Interviewer: The target is a Rieske domain-containing protein from Myxococcia: MSTTTRLKIANYLDIPEGTTLPFEHPSLKRPLLLCRVDGEIYCIEDNCSHRVFPLRDGDLEGFQLRCPLHGATFDVRTGEATGFPAYRAIKTFPLHIDEDHDIFVDIETDPEPGRISIGNL

The starting nanobody, numbered sequentially like the target, is: EVQLVESGGGLVQAGGSLRLFCAASGFTVSSYYIAWLRQAPGKRREWVALIKTNGKTYYADSVKDRFTISRDNAKNTVSLQMNSLKPEDTAIYFCARNGNGTFDLWGQGTQVTVSS

Computed backbone of the complex, before any changes:
Amino acid sequence: MSTTTRLKIANYLDIPEGTTLPFEHPSLKRPLLLCRVDGEIYCIEDNCSHRVFPLRDGDLEGFQLRCPLHGATFDVRTGEATGFPAYRAIKTFPLHIDEDHDIFVDIETDPEPGRISIGNL
Amino acid sequence: EVQLVESGGGLVQAGGSLRLFCAASGFTVSSYYIAWLRQAPGKRREWVALIKTNGKTYYADSVKDRFTISRDNAKNTVSLQMNSLKPEDTAIYFCARNGNGTFDLWGQGTQVTVSS
């Protein structure tokens, strides 16, 4: 059987506008990336779908995040690939933000540690 | 021991300038994202500026074009130059390190008071 685990990943007040912050946790197979654009927070997997590579140091212009390795781009709202050489979307994660501005993500976990399923990855 | 220590706060007239310093010990500042945040009495903490490991900088809209974050790797410090100060900038200013997706190390803060 599997369970859903809610992780506190950041506080909204700590996320600078127009940039990204990575989040790593032992229960996650790959790091997550929080993106703040126009006051809204989006969460994607911190991994370029063109090549396994972190997106955390990529340039964020509007909703477009550019992978630093080969320049593939993605829409942080949907995860869709928007620029060559990527053609495959990256995984996105719905967030819950509470009254204290703490941001949470729900992940499905395997009963055994280290076997984490996160969306369509 | 791993720590951050802020300094350079004080009282300044509106329109004036201050430079804050954040000294790190026990780790190398260039290996982490370093941010300045501030909290005014009775208000929620807000971020002010961020410098990433690659040297790129980011600012809150309220301080853009007035504040400059910079890093001195030789001195292992991060600084915040604050120009054209307004009474609304009055707050305790903290520097913080982003280590593992979260800000896991905070300084004790330094007070900045801007009088009208």

All structures and binding effects here are predicted; none are measured.

Can you tell me whether lysine 52 to phenylalanine, with threonine 102 to asparagine, improves or worsens binding?

Designer: It worsens predicted binding greatly, leaving no reliable pose. In the starting template, CDR2's Lys52 hydrogen-bonds to the target's Thr19, Thr20 and Arg56, which a phenyl ring cannot do. CDR3's Thr102 only grazes target Ile9, so I suspect the lysine matters more.

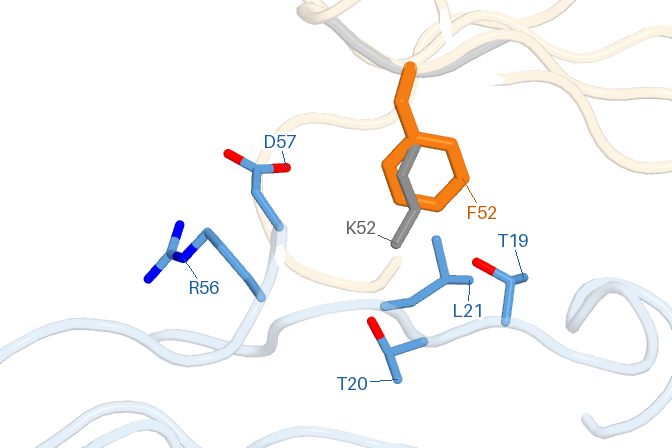
Lysine 52 to phenylalanine, overlaid on the template's pose near Thr19, Thr20 and Arg56, with the old side chain gray, the new orange and target residues blue. Dashes in these pictures mark polar contacts in a single prediction; a bond that most other predictions lack is treated as absent in the text.

Interviewer: How is the favourability of binding affected by tyrosine 33 to valine, asparagine 54 to leucine and tyrosine 58 to phenylalanine?

Designer: It is predicted to go down, and the pose is uncertain. CDR1's Tyr33 rests on target Leu21 and hydrogen-bonds to Arg56 and Asp57; valine lacks that reach and polarity. The CDR2 substitutions may also contribute.

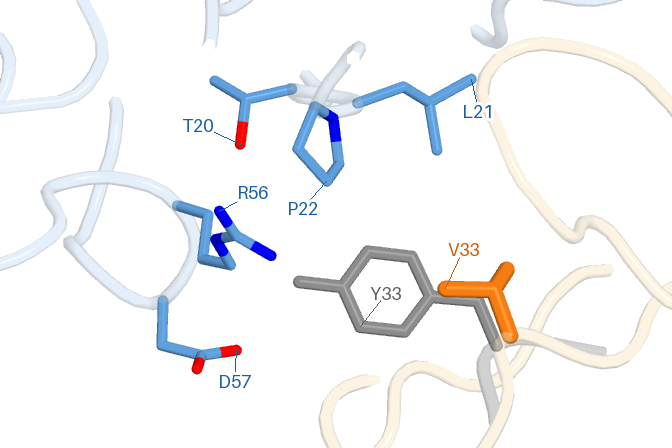
Tyrosine 33 to valine near target Leu21, Arg56 and Asp57.

Interviewer: Will tyrosine 33 to histidine, tyrosine 58 to leucine and glycine 101 to valine let the binder engage more strongly?

Designer: No, far less strongly in the model, with no settled pose. CDR3's Gly101 pairs backbone to backbone with target Pro22, an approach valine may obstruct. Both tyrosines' contacts are also at stake.

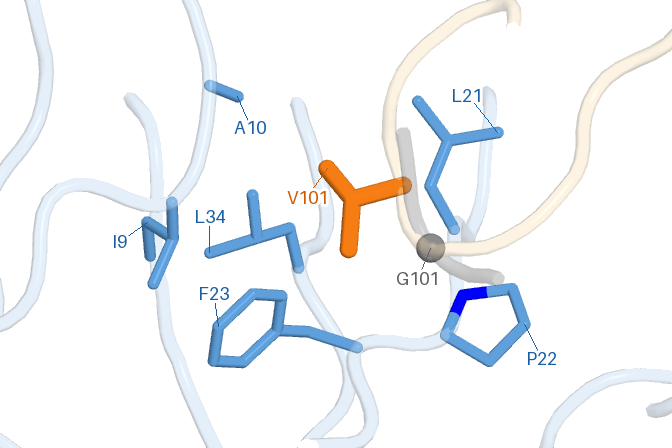
Glycine 101 to valine near target Leu21, Pro22 and Phe23.

Interviewer: What do tyrosine 58 to phenylalanine, glycine 101 to aspartate and phenylalanine 103 to asparagine do to affinity?

Designer: They lower predicted affinity sharply, and no dependable complex emerges. Position 101 again gains a side chain, while CDR3 loses the ring lying against target Asp14. Either could be responsible.

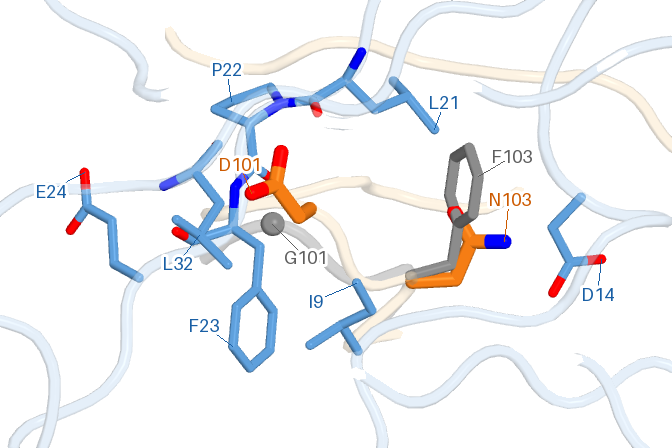
Glycine 101 to aspartate and phenylalanine 103 to asparagine, overlaid on the template's pose near target Asp14 and Pro22.

Interviewer: Is binding preserved with tyrosine 58 to asparagine, asparagine 98 to histidine and threonine 102 to phenylalanine?

Designer: Preserved and improved, by prediction, so this becomes the template. Tyr58 lay against target Gly18 and Thr19; Asn58 hydrogen-bonds to both. In CDR3, His98 turns a glancing contact with target Leu21 into packing, and Phe102 covers the target strand from Lys8 to Asn11. The rings plausibly bury more surface, though the credit cannot be divided.

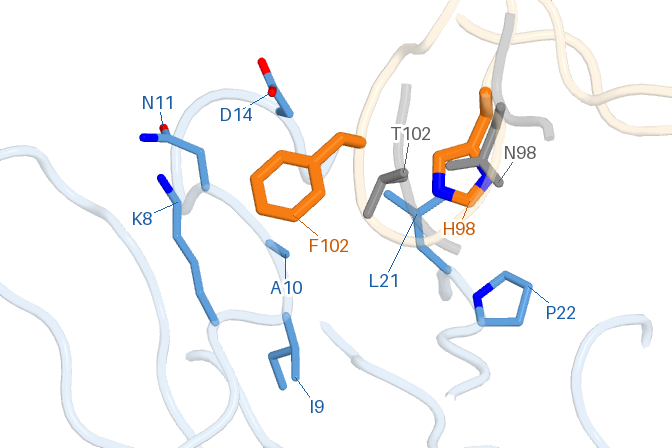
Threonine 102 to phenylalanine and asparagine 98 to histidine near target Lys8 through Asn11 and Leu21.

Interviewer: Do asparagine 58 to glutamate and phenylalanine 103 to serine improve or worsen binding?

Designer: They worsen it greatly in the prediction, with no trustworthy pose. Glutamate cannot donate a hydrogen bond to the backbone of target Gly18, and brings negative charge near Glu17. Serine offers little to pack against target Asp14.

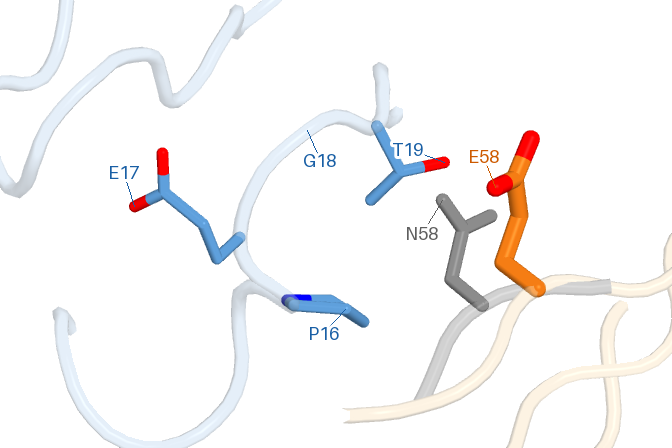
Asparagine 58 to glutamate near target Glu17, Gly18 and Thr19.

Interviewer: How does favourability respond to tyrosine 33 to serine, phenylalanine 102 to histidine and phenylalanine 103 to glutamate?

Designer: Computed favourability drops steeply, and the pose is unresolved. Large packing side chains all become more polar, and Glu103 would probably repel target Asp14.

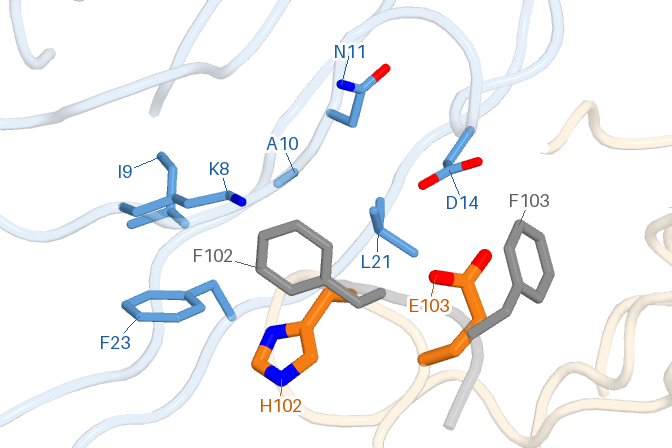
Phenylalanine 102 to histidine and phenylalanine 103 to glutamate near target Lys8 through Asn11 and Asp14.

Interviewer: Will lysine 52 to histidine, asparagine 54 to histidine and asparagine 100 to arginine strengthen engagement?

Designer: No, it is predicted to be far weaker, without a clear pose. Histidine is shorter than lysine and mostly uncharged, so it may miss target Thr19 and Thr20. CDR3's Asn100 also had contacts to lose, with target Phe23 and Glu24.

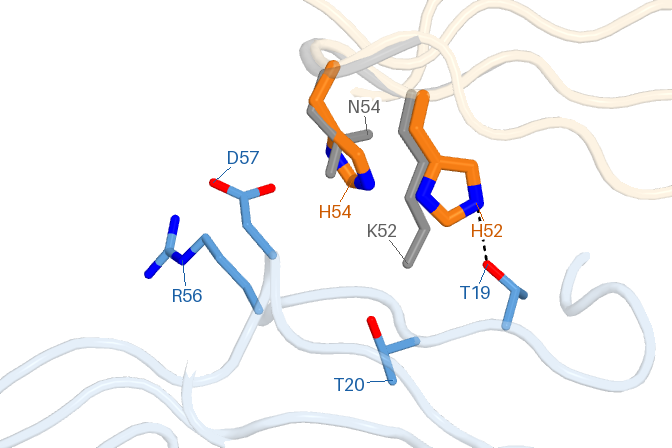
Lysine 52 to histidine and asparagine 54 to histidine near target Thr19, Thr20 and Asp57.

Interviewer: What happens to affinity with leucine 50 to phenylalanine, asparagine 54 to phenylalanine and asparagine 100 to arginine?

Designer: Predicted affinity falls. In CDR2, Phe50 keeps target Pro16 and adds Leu21, while Phe54 leans on Asp57. Arg100 retains target Glu24 but forms no salt bridge and loses Phe23, and the binder's Phe102 slips off Asn11. The losses in CDR3 may outweigh the added packing.

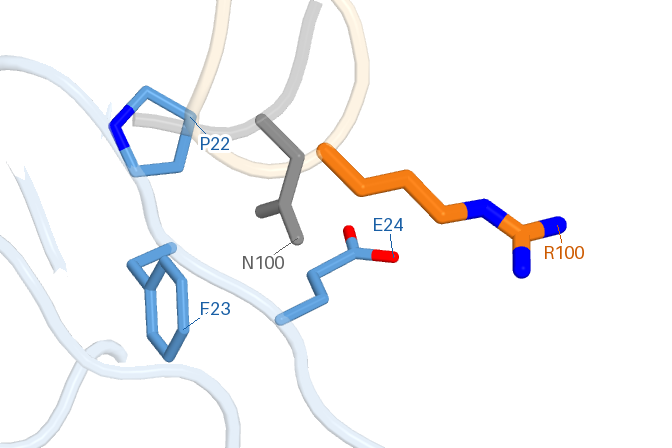
Asparagine 100 to arginine near target Phe23 and Glu24.

Interviewer: Does binding survive tyrosine 33 to aspartate, leucine 50 to isoleucine and asparagine 100 to phenylalanine?

Designer: No, modelled binding is greatly reduced, with no credible pose. Asp33 would put like charge near target Asp57, where tyrosine made a hydrogen bond. The other substitutions may disturb contacts with target Pro16 and Glu24.

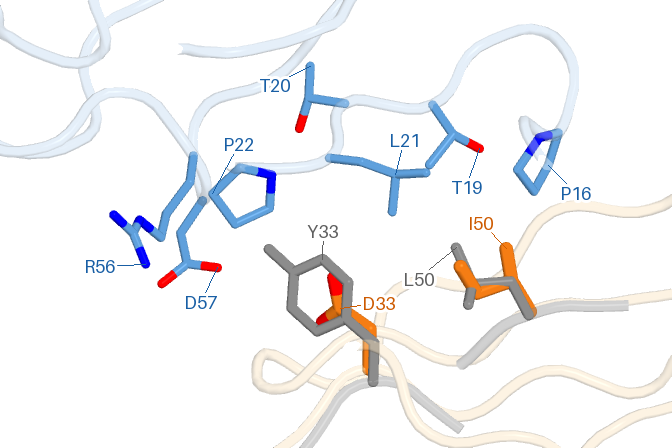
Tyrosine 33 to aspartate and leucine 50 to isoleucine near target Pro16, Leu21 and Asp57.

Interviewer: Can you tell me whether tyrosine 33 to phenylalanine and phenylalanine 102 to tryptophan help or hurt?

Designer: They hurt predicted binding badly, and the pose is uncertain although both positions stay aromatic. Phe33 lacks the hydroxyl that reached target Asp57, and tryptophan may be too bulky against the Lys8 to Asn11 strand.

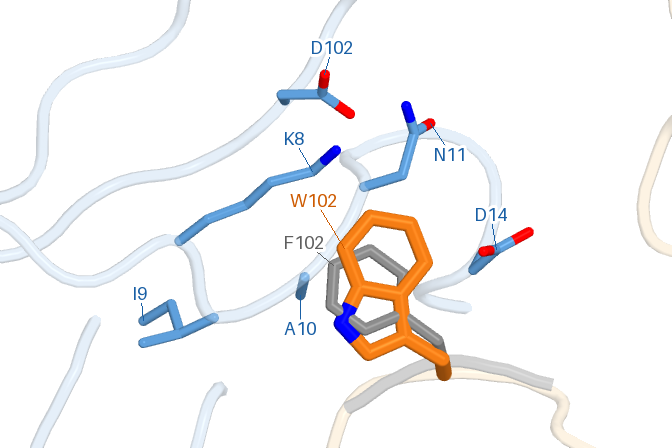
Phenylalanine 102 to tryptophan near target Lys8 through Asn11.

Interviewer: How is favourability affected by tyrosine 33 to lysine and phenylalanine 102 to arginine?

Designer: It goes far down in the model, which finds no convincing pose. Flexible, charged chains probably substitute poorly for rings lying on target Leu21, Pro22 and Ile9.

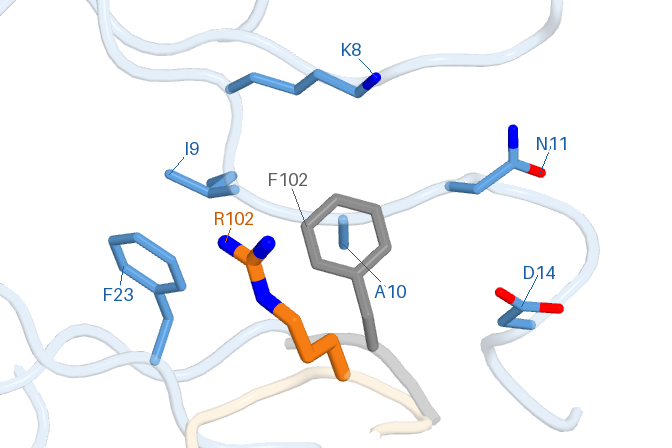
Phenylalanine 102 to arginine, overlaid on the template's pose near target Lys8 through Asn11.

Interviewer: Will valine 29 to phenylalanine and phenylalanine 103 to leucine let the binder engage more strongly?

Designer: Yes, far more strongly by prediction, making this the template. Leu103 still packs against target Asp14 and adds a hydrogen bond through its own backbone. Framework Trp47 shifts from target Glu17 onto Asp14 and Ile15, and the binder's Asn58 bonds to Glu17's backbone instead of Thr19. Tyr33 loses its bond to target Asp57, so that bond seems dispensable here. The smaller leucine may allow closer seating, but CDR1's Phe29, with no lasting target contact, could help indirectly.

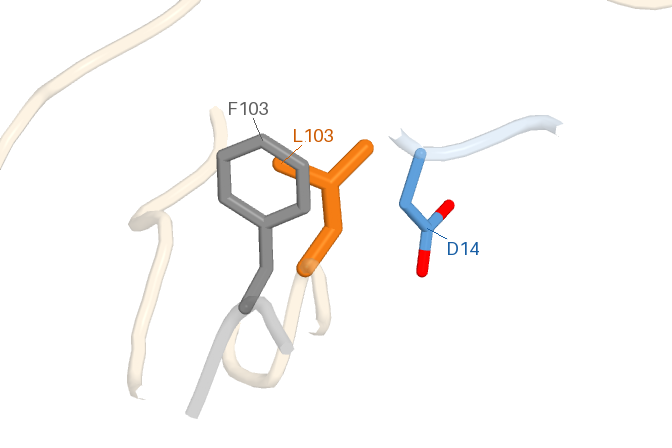
Phenylalanine 103 to leucine beside target Asp14.

Interviewer: What do lysine 52 to arginine, asparagine 58 to serine and leucine 103 to asparagine do to affinity?

Designer: They lower predicted affinity greatly, even though Arg52 gains a salt bridge with target Asp57 and Asn103 another hydrogen bond to Asp14. Arg52 loses the target's Thr19 and Thr20 side chains, Ser58 loses Glu17's backbone, and the binder's Tyr33, Trp47 and His98 all shed contacts. New polar pairings apparently do not repay a poorer fit.

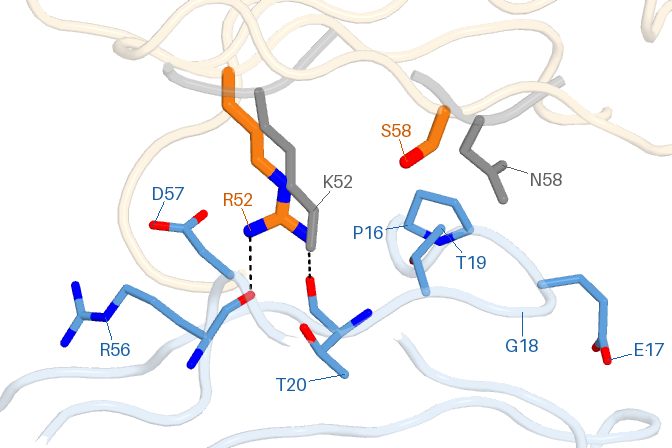
Lysine 52 to arginine and asparagine 58 to serine near target Glu17, Thr19, Thr20 and Asp57.

Interviewer: Is binding preserved with asparagine 100 to aspartate and phenylalanine 102 to leucine?

Designer: No, it is predicted to be much reduced. Asp100 trades a hydrogen bond to target Glu24's backbone for likely repulsion from its side chain, and Leu102 reaches only Ile9. Framework Arg45 gains a salt bridge with target Asp14, but the binder's Asn58, His98 and Leu103 lose hydrogen bonds.

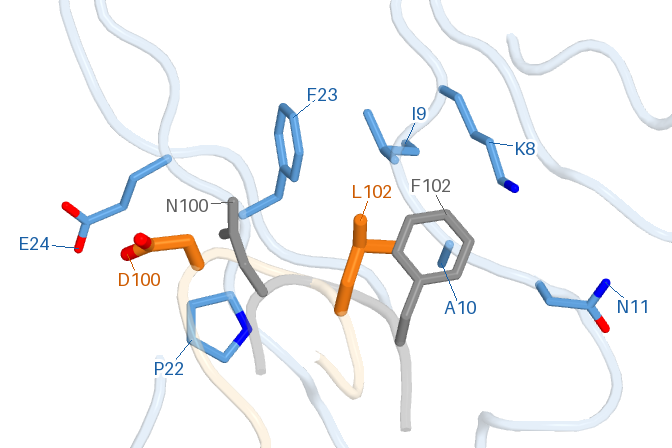
Phenylalanine 102 to leucine and asparagine 100 to aspartate near target Ile9 and Glu24.

Interviewer: Do isoleucine 34 to methionine and asparagine 54 to tyrosine improve or worsen binding?

Designer: They improve predicted binding, and this becomes the template. The contacts do not explain it: CDR1's position 34 stays off the target, Tyr54 only brushes target Asp57 as asparagine did, and the binder's Lys56 loses a bond to that residue's backbone.

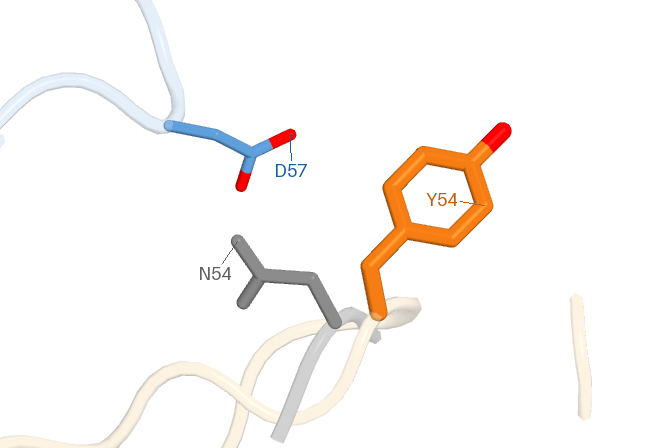
Asparagine 54 to tyrosine beside target Asp57.

Interviewer: How does favourability change with histidine 98 to arginine and glycine 101 to isoleucine?

Designer: Computed favourability falls steeply, with no reliable pose. His98 bonds to target Asp14's backbone and rests on Leu21, while Gly101 now pairs with Asn11's backbone. Larger side chains may crowd this close approach.

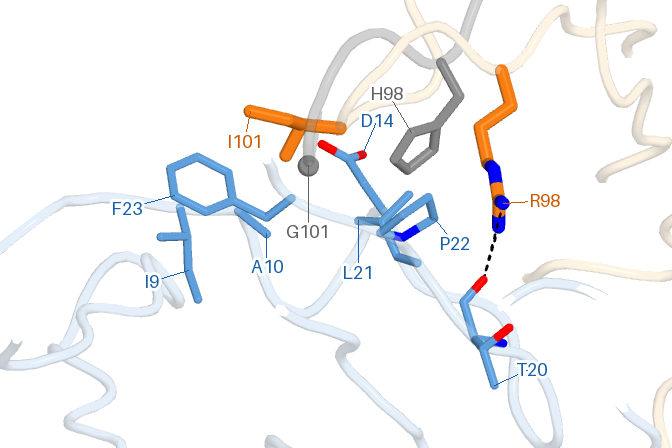
Glycine 101 to isoleucine and histidine 98 to arginine near target Asp14 and Leu21.

Interviewer: Will tyrosine 33 to isoleucine, lysine 52 to tyrosine and tyrosine 54 to arginine strengthen engagement?

Designer: No, modelled engagement is far weaker. Ile33 keeps target Leu21 and Pro22, and Arg54 meets Asp57 without a salt bridge. Tyr52 holds target Thr20's backbone but loses the bonds to its side chain and to Arg56. The binder's Asn58 and His98 also lose hydrogen bonds, suggesting a wider shift.

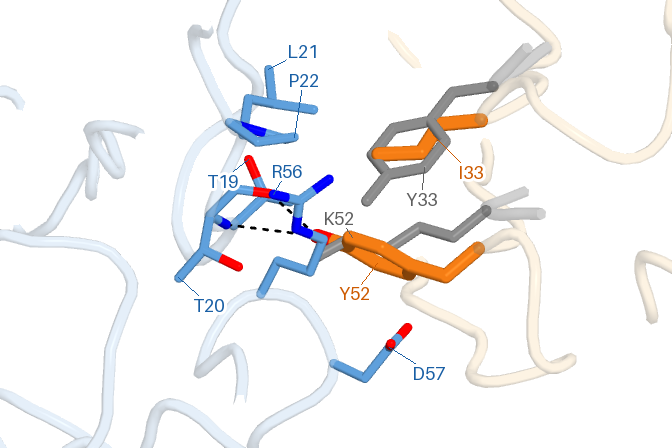
Lysine 52 to tyrosine and tyrosine 33 to isoleucine near target Thr20, Leu21 and Arg56.

Interviewer: What do lysine 52 to tyrosine and glycine 101 to tyrosine do to affinity?

Designer: They lower predicted affinity greatly, leaving the pose undetermined. The variant gives up lysine's hydrogen-bonding tip and probably crowds the backbone pairing with target Asn11, so the template stays.

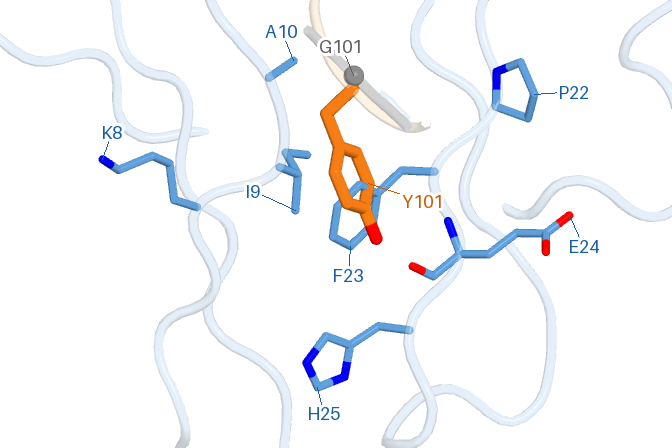
Glycine 101 to tyrosine, overlaid on the template's pose near target Ile9, Ala10 and Phe23.

Interviewer: Which design comes out best?

Designer: The current template, with a confident interface and far better predicted binding than the start. It carries Phe29, Met34, Tyr54, Asn58, His98, Phe102 and Leu103: EVQLVESGGGLVQAGGSLRLFCAASGFTFSSYYMAWLRQAPGKRREWVALIKTYGKTNYADSVKDRFTISRDNAKNTVSLQMNSLKPEDTAIYFCARHGNGFLDLWGQGTQVTVSS

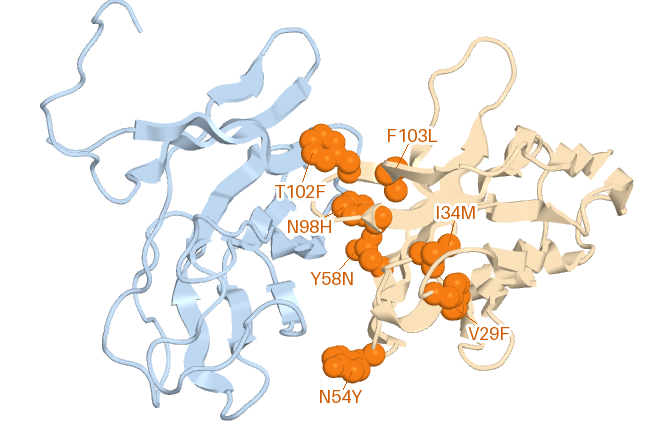
The final complex, with target pale blue, binder pale orange and substituted side chains as orange spheres.

Interviewer: What does this target want from a binder?

Designer: The predictions favor close packing combined with hydrogen bonds to the target's backbone. In CDR3, that means phenylalanine at 102 covering target Lys8 to Asn11, glycine at 101 pairing with Asn11, leucine at 103 against Asp14, histidine at 98 spanning Asp14 and Leu21, and neutral asparagine at 100 beside Glu24.

Elsewhere, they favor Tyr33 on target Leu21 and Pro22, Trp47 and Leu50 around Pro16, and Asn58 at Glu17's backbone. Lys52 donates hydrogen bonds to target Thr20 and Arg56, and Lys56 pairs with Asp59.

They disfavor replacing Tyr33, Lys52 or Gly101, placing acids near the target's acids, putting polar side chains at 103, and sacrificing fit for a salt bridge. Because the substitutions come in groups, each single-position preference remains an inference.